The target was UPF0434 protein BL253_05760, from Bacteria.

Target sequence: MSLDPLLLEILACPCPQHAPLRQDTLAGAPVLVCTACNLAFPVRDDIPVMLLDEATPFPEPAAPASS

Starting minibinder sequence: SARAFFARLARYSPEHARAARALFRVAQRNMAQGGGSAEAVKGFVQVNVNALADKMREAGIPQEMPDELVRVFRRNGLIN

Structure prediction before any mutation:
Amino acid sequence: MSLDPLLLEILACPCPQHAPLRQDTLAGAPVLVCTACNLAFPVRDDIPVMLLDEATPFPEPAAPASS
Amino acid sequence: SARAFFARLARYSPEHARAARALFRVAQRNMAQGGGSAEAVKGFVQVNVNALADKMREAGIPQEMPDELVRVFRRNGLIN
């Protein structure tokens, strides 16, 4: 992972809320996860793919099961 | 050129130059990949260019640098 920390701090989700993103992993690959809509954006060749068409909901291992 | 701008910015702050170059690459890659999503990419890039410009101002970088940042992204078709 070589994403610039300053860039990561400013990146905003392409969703209407433009919420901050956090780093995580999905299926062993780096992703950026929107802190508002929970969409995970893939990081390809150290470049985030910031397209809603490429995003998937980040799994929540506990919350959906408890309902 | 974008390269010349990043070199000038680096004279003030290598950190912000790296972030600006990284954002530029992200924007270019997403525009090339996105095709029919160009409006969405431009919206995303616009928000992030504005945020980076604000960070530059907070760091005391001369205002011509954030202004040029916007112009560089516009010239390259990455924002409106």

All structures and outcomes described here were computed from predictions of the binding interface, not measured.

Introduced into the starting binder, N48Y was a predicted improvement for binding. Asn48, in binder helix 3, had rested against target Leu11 and hydrogen-bonded to the backbone of target Ala12. Tyrosine kept those interactions and added packing against Ala12, which may have outweighed the contacts lost between binder Ala19 and target Leu7 and between binder Phe44 and target Leu11. This mutant became the parent, the design on which further changes were made and judged.

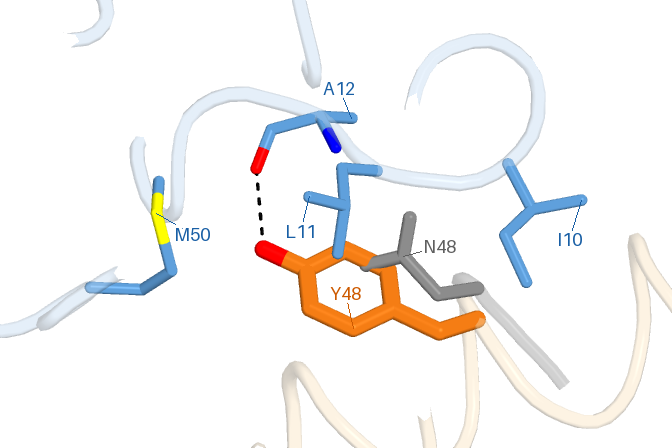
N48Y, with the old side chain in gray, the new one in orange and target Ile10, Leu11, Ala12 and Met50 in blue. These views use one predicted model apiece and draw its polar contacts as dashes; the description keeps to bonds found in a majority of the models.

A22L likely left complex formation unaffected, according to the prediction. Ala22, in binder helix 2, touched target Leu7, and leucine extended that contact to target Asp4. A hydrocarbon side chain has little to offer a charged carboxylate, which may be why the extra reach brought no benefit. The parent was kept.

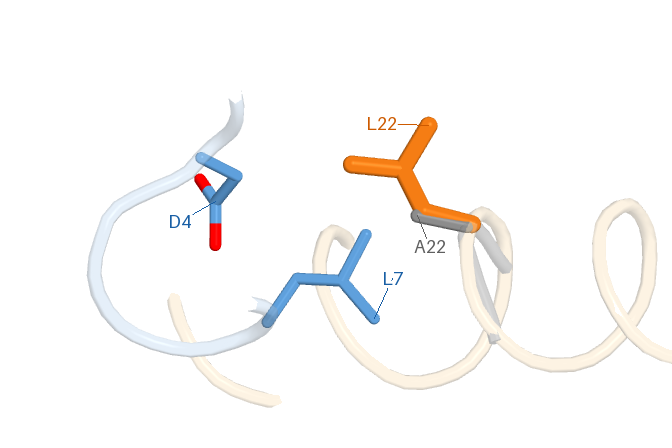
A22L beside target Asp4 and Leu7.

Where H16I was made, the binder's predicted affinity slipped. Histidine and isoleucine at this helix 2 position both lay against target Leu6, so the local contact did not explain the result. Elsewhere, binder Asn30, Val47 and Lys55 lost touch with target Val49, His18 and Ile10, respectively, suggesting a shift in how the binder sat. His16 stayed.

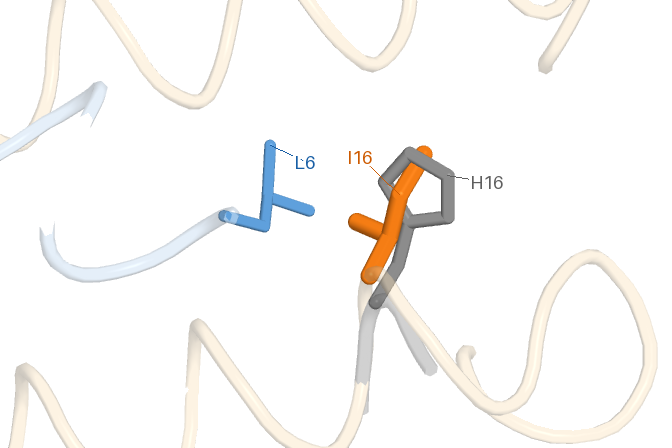
H16I next to target Leu6.

Following Y48S, the modelled complex showed greatly improved binding. Serine kept the hydrogen bond to the backbone of target Ala12 and nestled against target Ile10 and Leu11, where tyrosine had covered Leu11 and Ala12. Binder Asn30, Phe44 and Val47 gained packing against target Met50, Leu11 and Ala12, respectively, while binder Val26 parted from target Ile47 and binder Lys55 from target Leu6 and Ile10. A compact hydroxyl side chain probably let helix 3 settle more comfortably against the target backbone. Size alone was not the explanation, since tyrosine had outperformed the smaller asparagine. The Ser48 mutant became the parent.

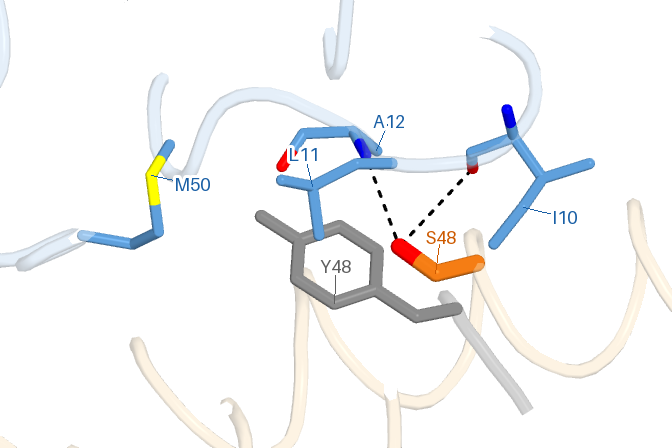
Y48S among target Ile10, Leu11, Ala12 and Met50.

The change Q33A made the binder's predicted hold neither tighter nor looser. Gln33, in binder helix 2, leaned on target Leu51, which alanine only grazed. Shortening a side chain to alanine reveals what its outer atoms contribute, and here they apparently contributed little. The parent retained Gln33.

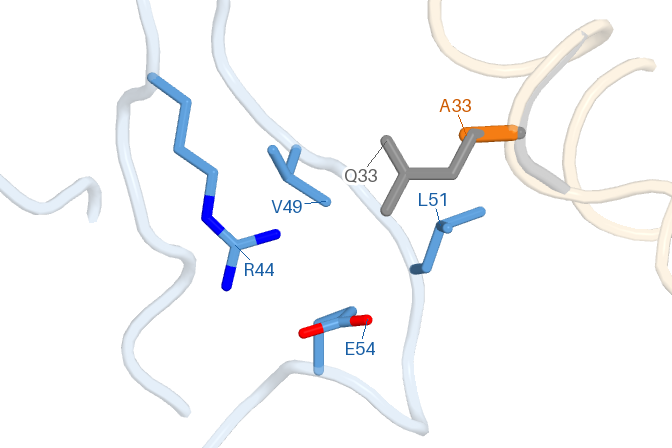
Q33A with target Arg44, Val49, Leu51 and Glu54.

For F44M, the computed consequence for complex formation was negligible. Phe44, in binder helix 3, sat against target Leu11, Pro14 and Met50. Methionine kept Pro14 and Met50 and exchanged Leu11 for target Ala12 and Cys13. A flexible nonpolar chain seemed able to cover this hydrophobic patch about as well as an aromatic ring. The change was not carried forward.

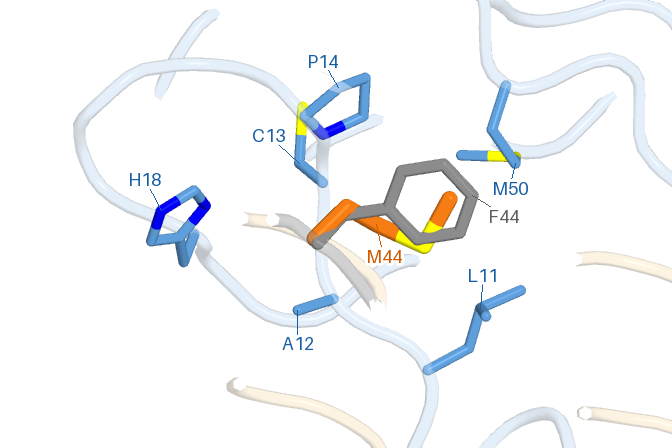
F44M amid target Leu11, Ala12, Cys13, Pro14 and Met50.

Placed in binder helix 3, K55R was predicted to be neutral for binding. Lysine lay alongside target Glu9 and formed a salt bridge with it, and arginine did the same. Both side chains are long and positively charged, so the target met much the same chemistry as before. Lys55 remained in the parent.

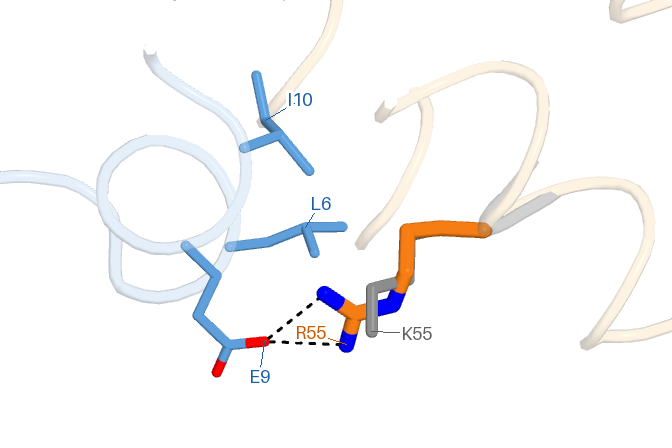
K55R near target Leu6, Glu9 and Ile10.

L23M was expected to leave complex formation unaffected. Leu23, in binder helix 2, met Leu7 and Ile10 on a target helix, and methionine also reached target Leu11. The wider contact may have been offset by the cost of holding a more flexible side chain still. The parent kept its leucine.

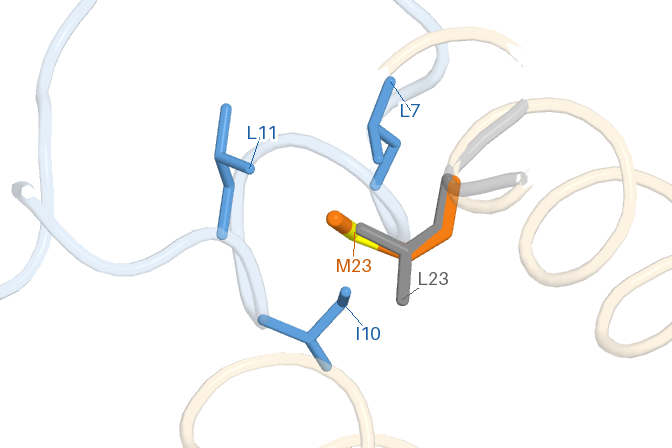
L23M alongside target Leu7, Ile10 and Leu11.

Where S37E was made, the binder's computed affinity climbed. Ser37, in a binder loop, had made no consistent contact with the target. Glutamate stretched along target Leu51 and Leu52 and hydrogen-bonded to the backbone of target Leu52 and Asp53, both in a helix. A carboxylate is a good partner for exposed backbone amide groups, and this new anchor apparently outweighed both the nearby negative charge of Asp53 and the loss of contact between binder Gln33 and target Leu51. This mutant, carrying Glu37 and Ser48, became the parent.

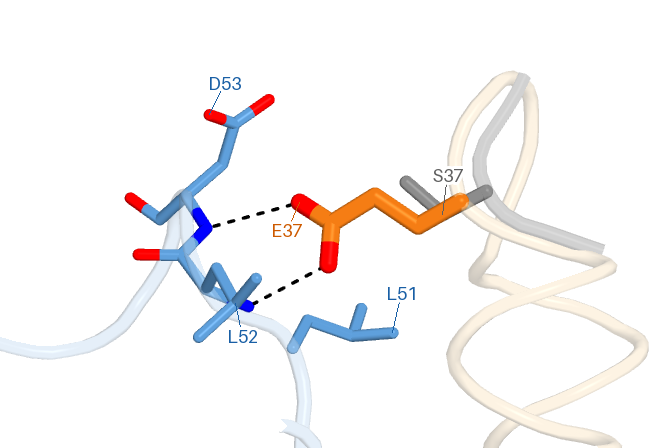
S37E with target Leu51, Leu52 and Asp53.

Following R18N, the complex showed unchanged binding in the prediction. Arg18, in binder helix 2, formed a salt bridge with target Asp4, whereas the shorter, neutral asparagine hardly reached that residue. Surface salt bridges often yield little because water solvates the separated charges well, and that may have applied here. The parent stayed as it was.

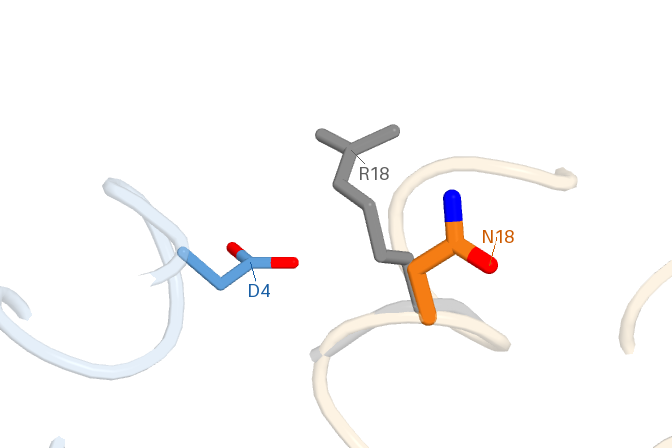
R18N opposite target Asp4.

The change L52Y loosened the binder's modelled hold on the target. Leu52, in binder helix 3, rested on target Leu6 and Ile10. Tyrosine touched the same residues, but binder Ser48 and Ala51 lost their packing against Ile10. The larger ring may have wedged this stretch of helix away, and new contacts from binder Asn30 to target Val49 and binder Lys55 to target Leu6 did not compensate. The change was dropped.

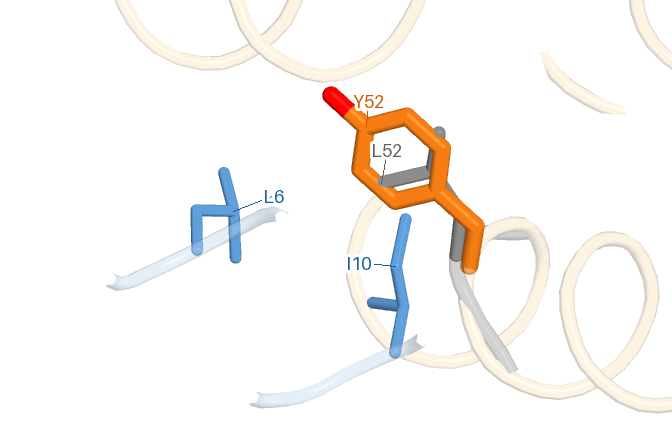
L52Y beside target Leu6 and Ile10.

For F44N, the predicted consequence for complex formation was a loss. Asparagine hydrogen-bonded to the backbone of target Ala12 and Cys13 and still touched target Pro14, but gave up the ring's contacts with target Leu11 and Met50. Binder Glu37 also let go of target Leu51 and Leu52, although binder Asn30 and Lys55 picked up some packing. Since methionine had been tolerated here, the position seemed to need nonpolar bulk more than hydrogen bonds. Phe44 was retained.

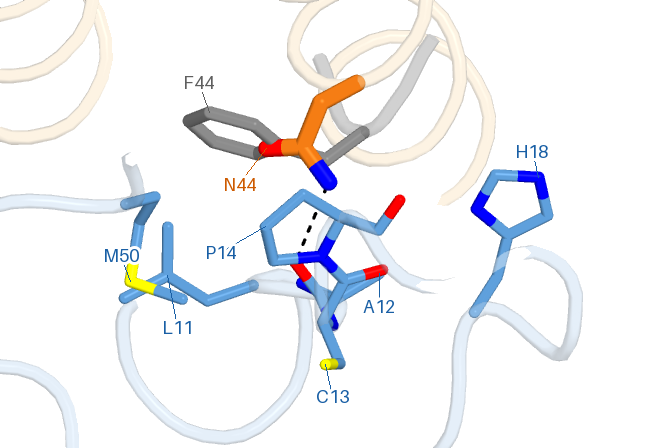
F44N among target Leu11, Ala12, Cys13, Pro14 and Met50.

Introduced into the parent, K55G was a neutral change for predicted binding. Glycine removed the salt bridge and the packing with target Glu9, while elsewhere binder Asn30 came into contact with target Val49. With lysine, arginine and glycine all faring alike, the charge pair at this position appeared dispensable. The parent was left unaltered.

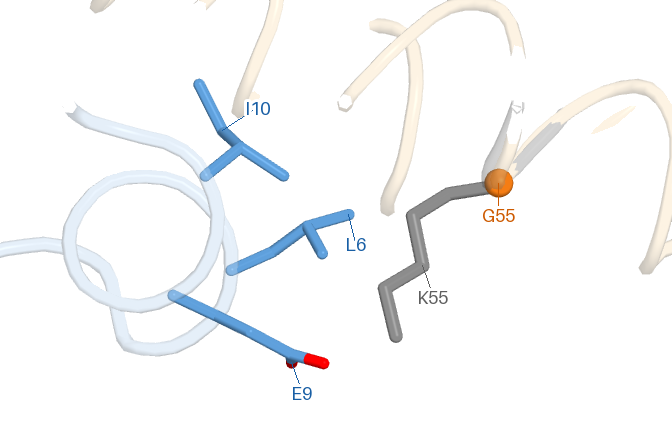
K55G with target Leu6, Glu9 and Ile10.

V41L likely disfavored complex formation, as modelled. Val41, in binder helix 3, only brushed target Leu51. Leucine made fuller contact with it, and binder Asn30 gained contact with target Val49. These additions did not explain the setback, but they showed that more contact need not mean a better design. Val41 stayed.

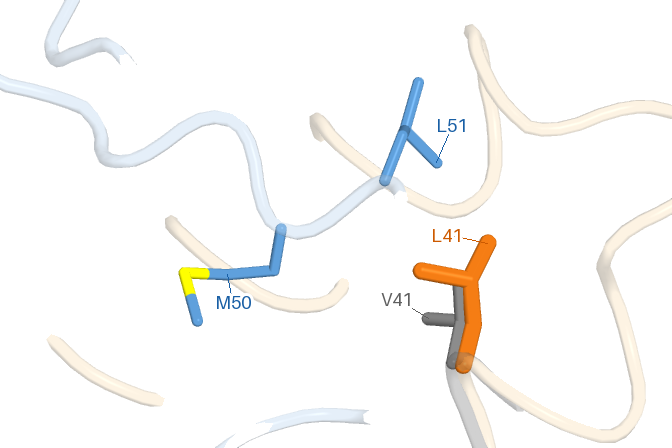
V41L next to target Met50 and Leu51.

Where V26I was made, predicted affinity was preserved. Val26, in binder helix 2, lay against target Pro48, and isoleucine also reached target Leu7. Binder Leu23 lost its own contact with Leu7, so the added methyl group may simply have taken over a neighbor's role. New contacts from binder Asn30 to target Val49 and binder Lys55 to target Leu6 made no evident difference, and the parent was kept.

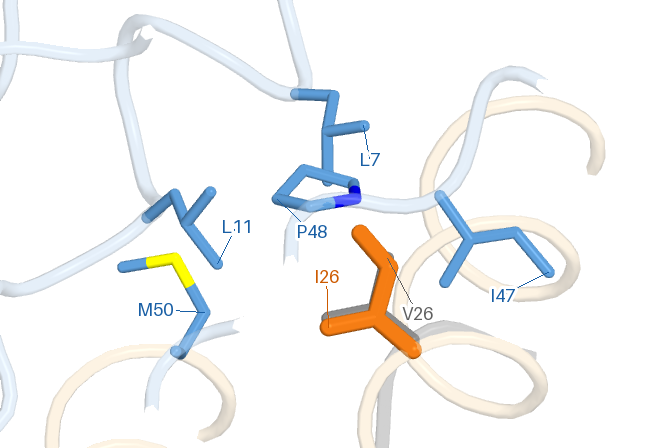
V26I amid target Leu7, Leu11, Ile47, Pro48 and Met50.

Following A40Y, the modelled complex showed severely impaired binding. Ala40, in binder helix 3, had scarcely met target Pro14. Tyrosine pressed against target Pro14, Leu51 and Leu52 and hydrogen-bonded to the backbone of target Met50 and Leu52. However, binder Glu37 lost its packing against Leu51 and Leu52 and its hydrogen bond to Leu52. The ring probably competed with the glutamate for the same site and was a poor substitute. The change was discarded.

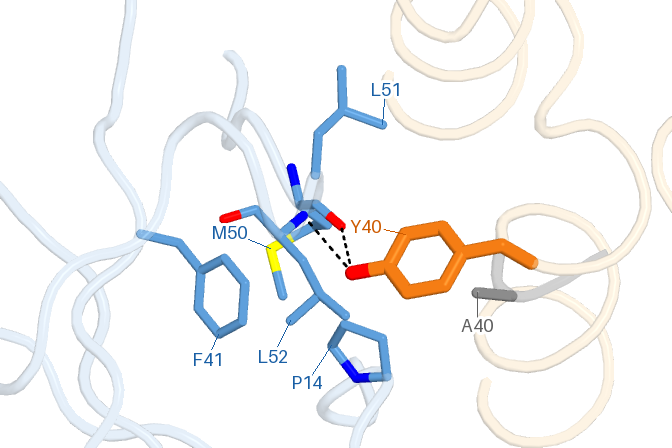
A40Y with target Pro14, Phe41, Met50, Leu51 and Leu52.

The change S48T left the computed hold on the target about the same. In this parent, binder Ser48 hydrogen-bonded to the backbone of target Ile10 as well as Ala12. Threonine kept the Ala12 bond and the packing against target Ile10 and Leu11, but not the Ile10 bond. Binder Ala22, Leu23 and Leu52 shed contacts with the nearby target helix, while binder Lys55 regained target Ile10. Either small hydroxyl side chain seemed to suit the site, and the parent kept serine.

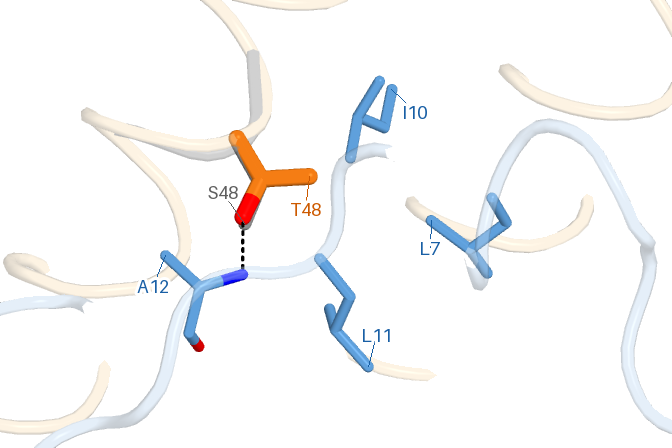
S48T near target Leu7, Ile10, Leu11 and Ala12.

For N30L, the expected consequence for complex formation was a loss. Asn30, in binder helix 2, hydrogen-bonded to the backbone of target Pro48 and Met50 and rested against Met50. Leucine, similar in size, spread across target Val49, Met50 and Leu51 but could not form those bonds, and binder Leu23 lost contact with target Ile10. Covering the backbone of this target loop without satisfying its polar groups was the probable cost. Asn30 was retained.

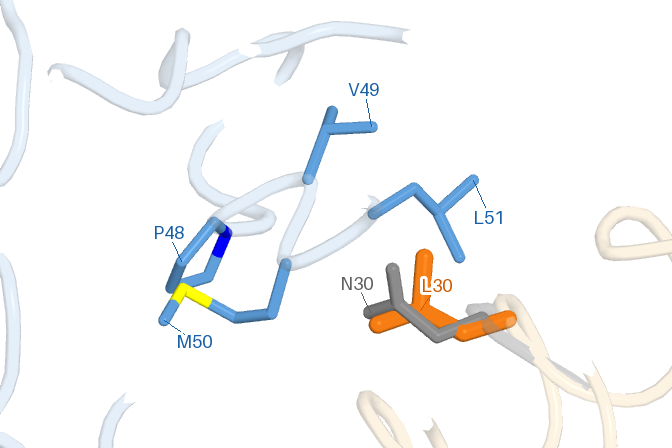
N30L alongside target Pro48, Val49, Met50 and Leu51.

The best design in the series was S37E/N48S relative to the start, with position 48 having passed through tyrosine. It was predicted to bind far better than the starting binder, and its interface was modelled with confidence.

Final sequence: SARAFFARLARYSPEHARAARALFRVAQRNMAQGGGEAEAVKGFVQVSVNALADKMREAGIPQEMPDELVRVFRRNGLIN

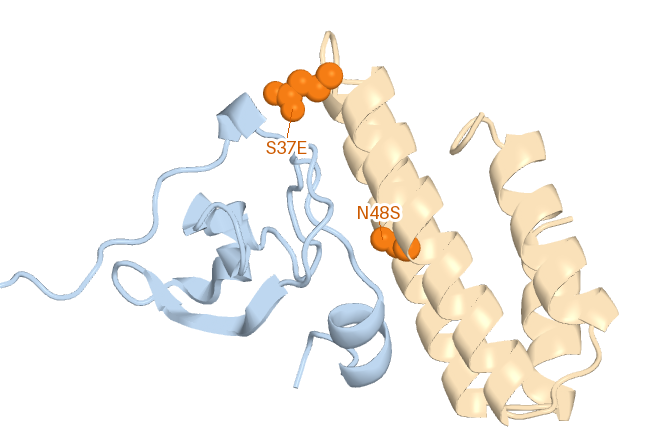
The whole final complex, with the target in pale blue, the binder in pale orange and the changed binder side chains, Glu37 and Ser48, as orange spheres.

Taken together, the predictions favored a binder that met this target's exposed backbone with well-placed polar side chains. Binder position 48 did best with serine or threonine against target Ile10 to Ala12. Binder position 37 benefited from a glutamate reaching the backbone of target Leu52 and Asp53, and binder position 30 preferred asparagine, bonded to target Pro48 and Met50, over leucine. Around these anchors, the predictions favored nonpolar side chains of fitting size: phenylalanine or methionine at binder position 44, over target Pro14 and Met50, and leucine at binder position 52, against target Leu6 and Ile10.

The salt bridges from binder Arg18 and Lys55 could each be given up, as could the side chain of binder Gln33, and longer nonpolar side chains at binder positions 22, 23 and 26 brought no predicted gain. The predictions argued against added bulk along binder helix 3, above all tyrosine at position 40, but also leucine at 41 and tyrosine at 52. They likewise disfavored isoleucine in place of binder His16, a small polar residue on the hydrophobic patch under binder Phe44, and a nonpolar residue where binder Asn30 paired with the target backbone.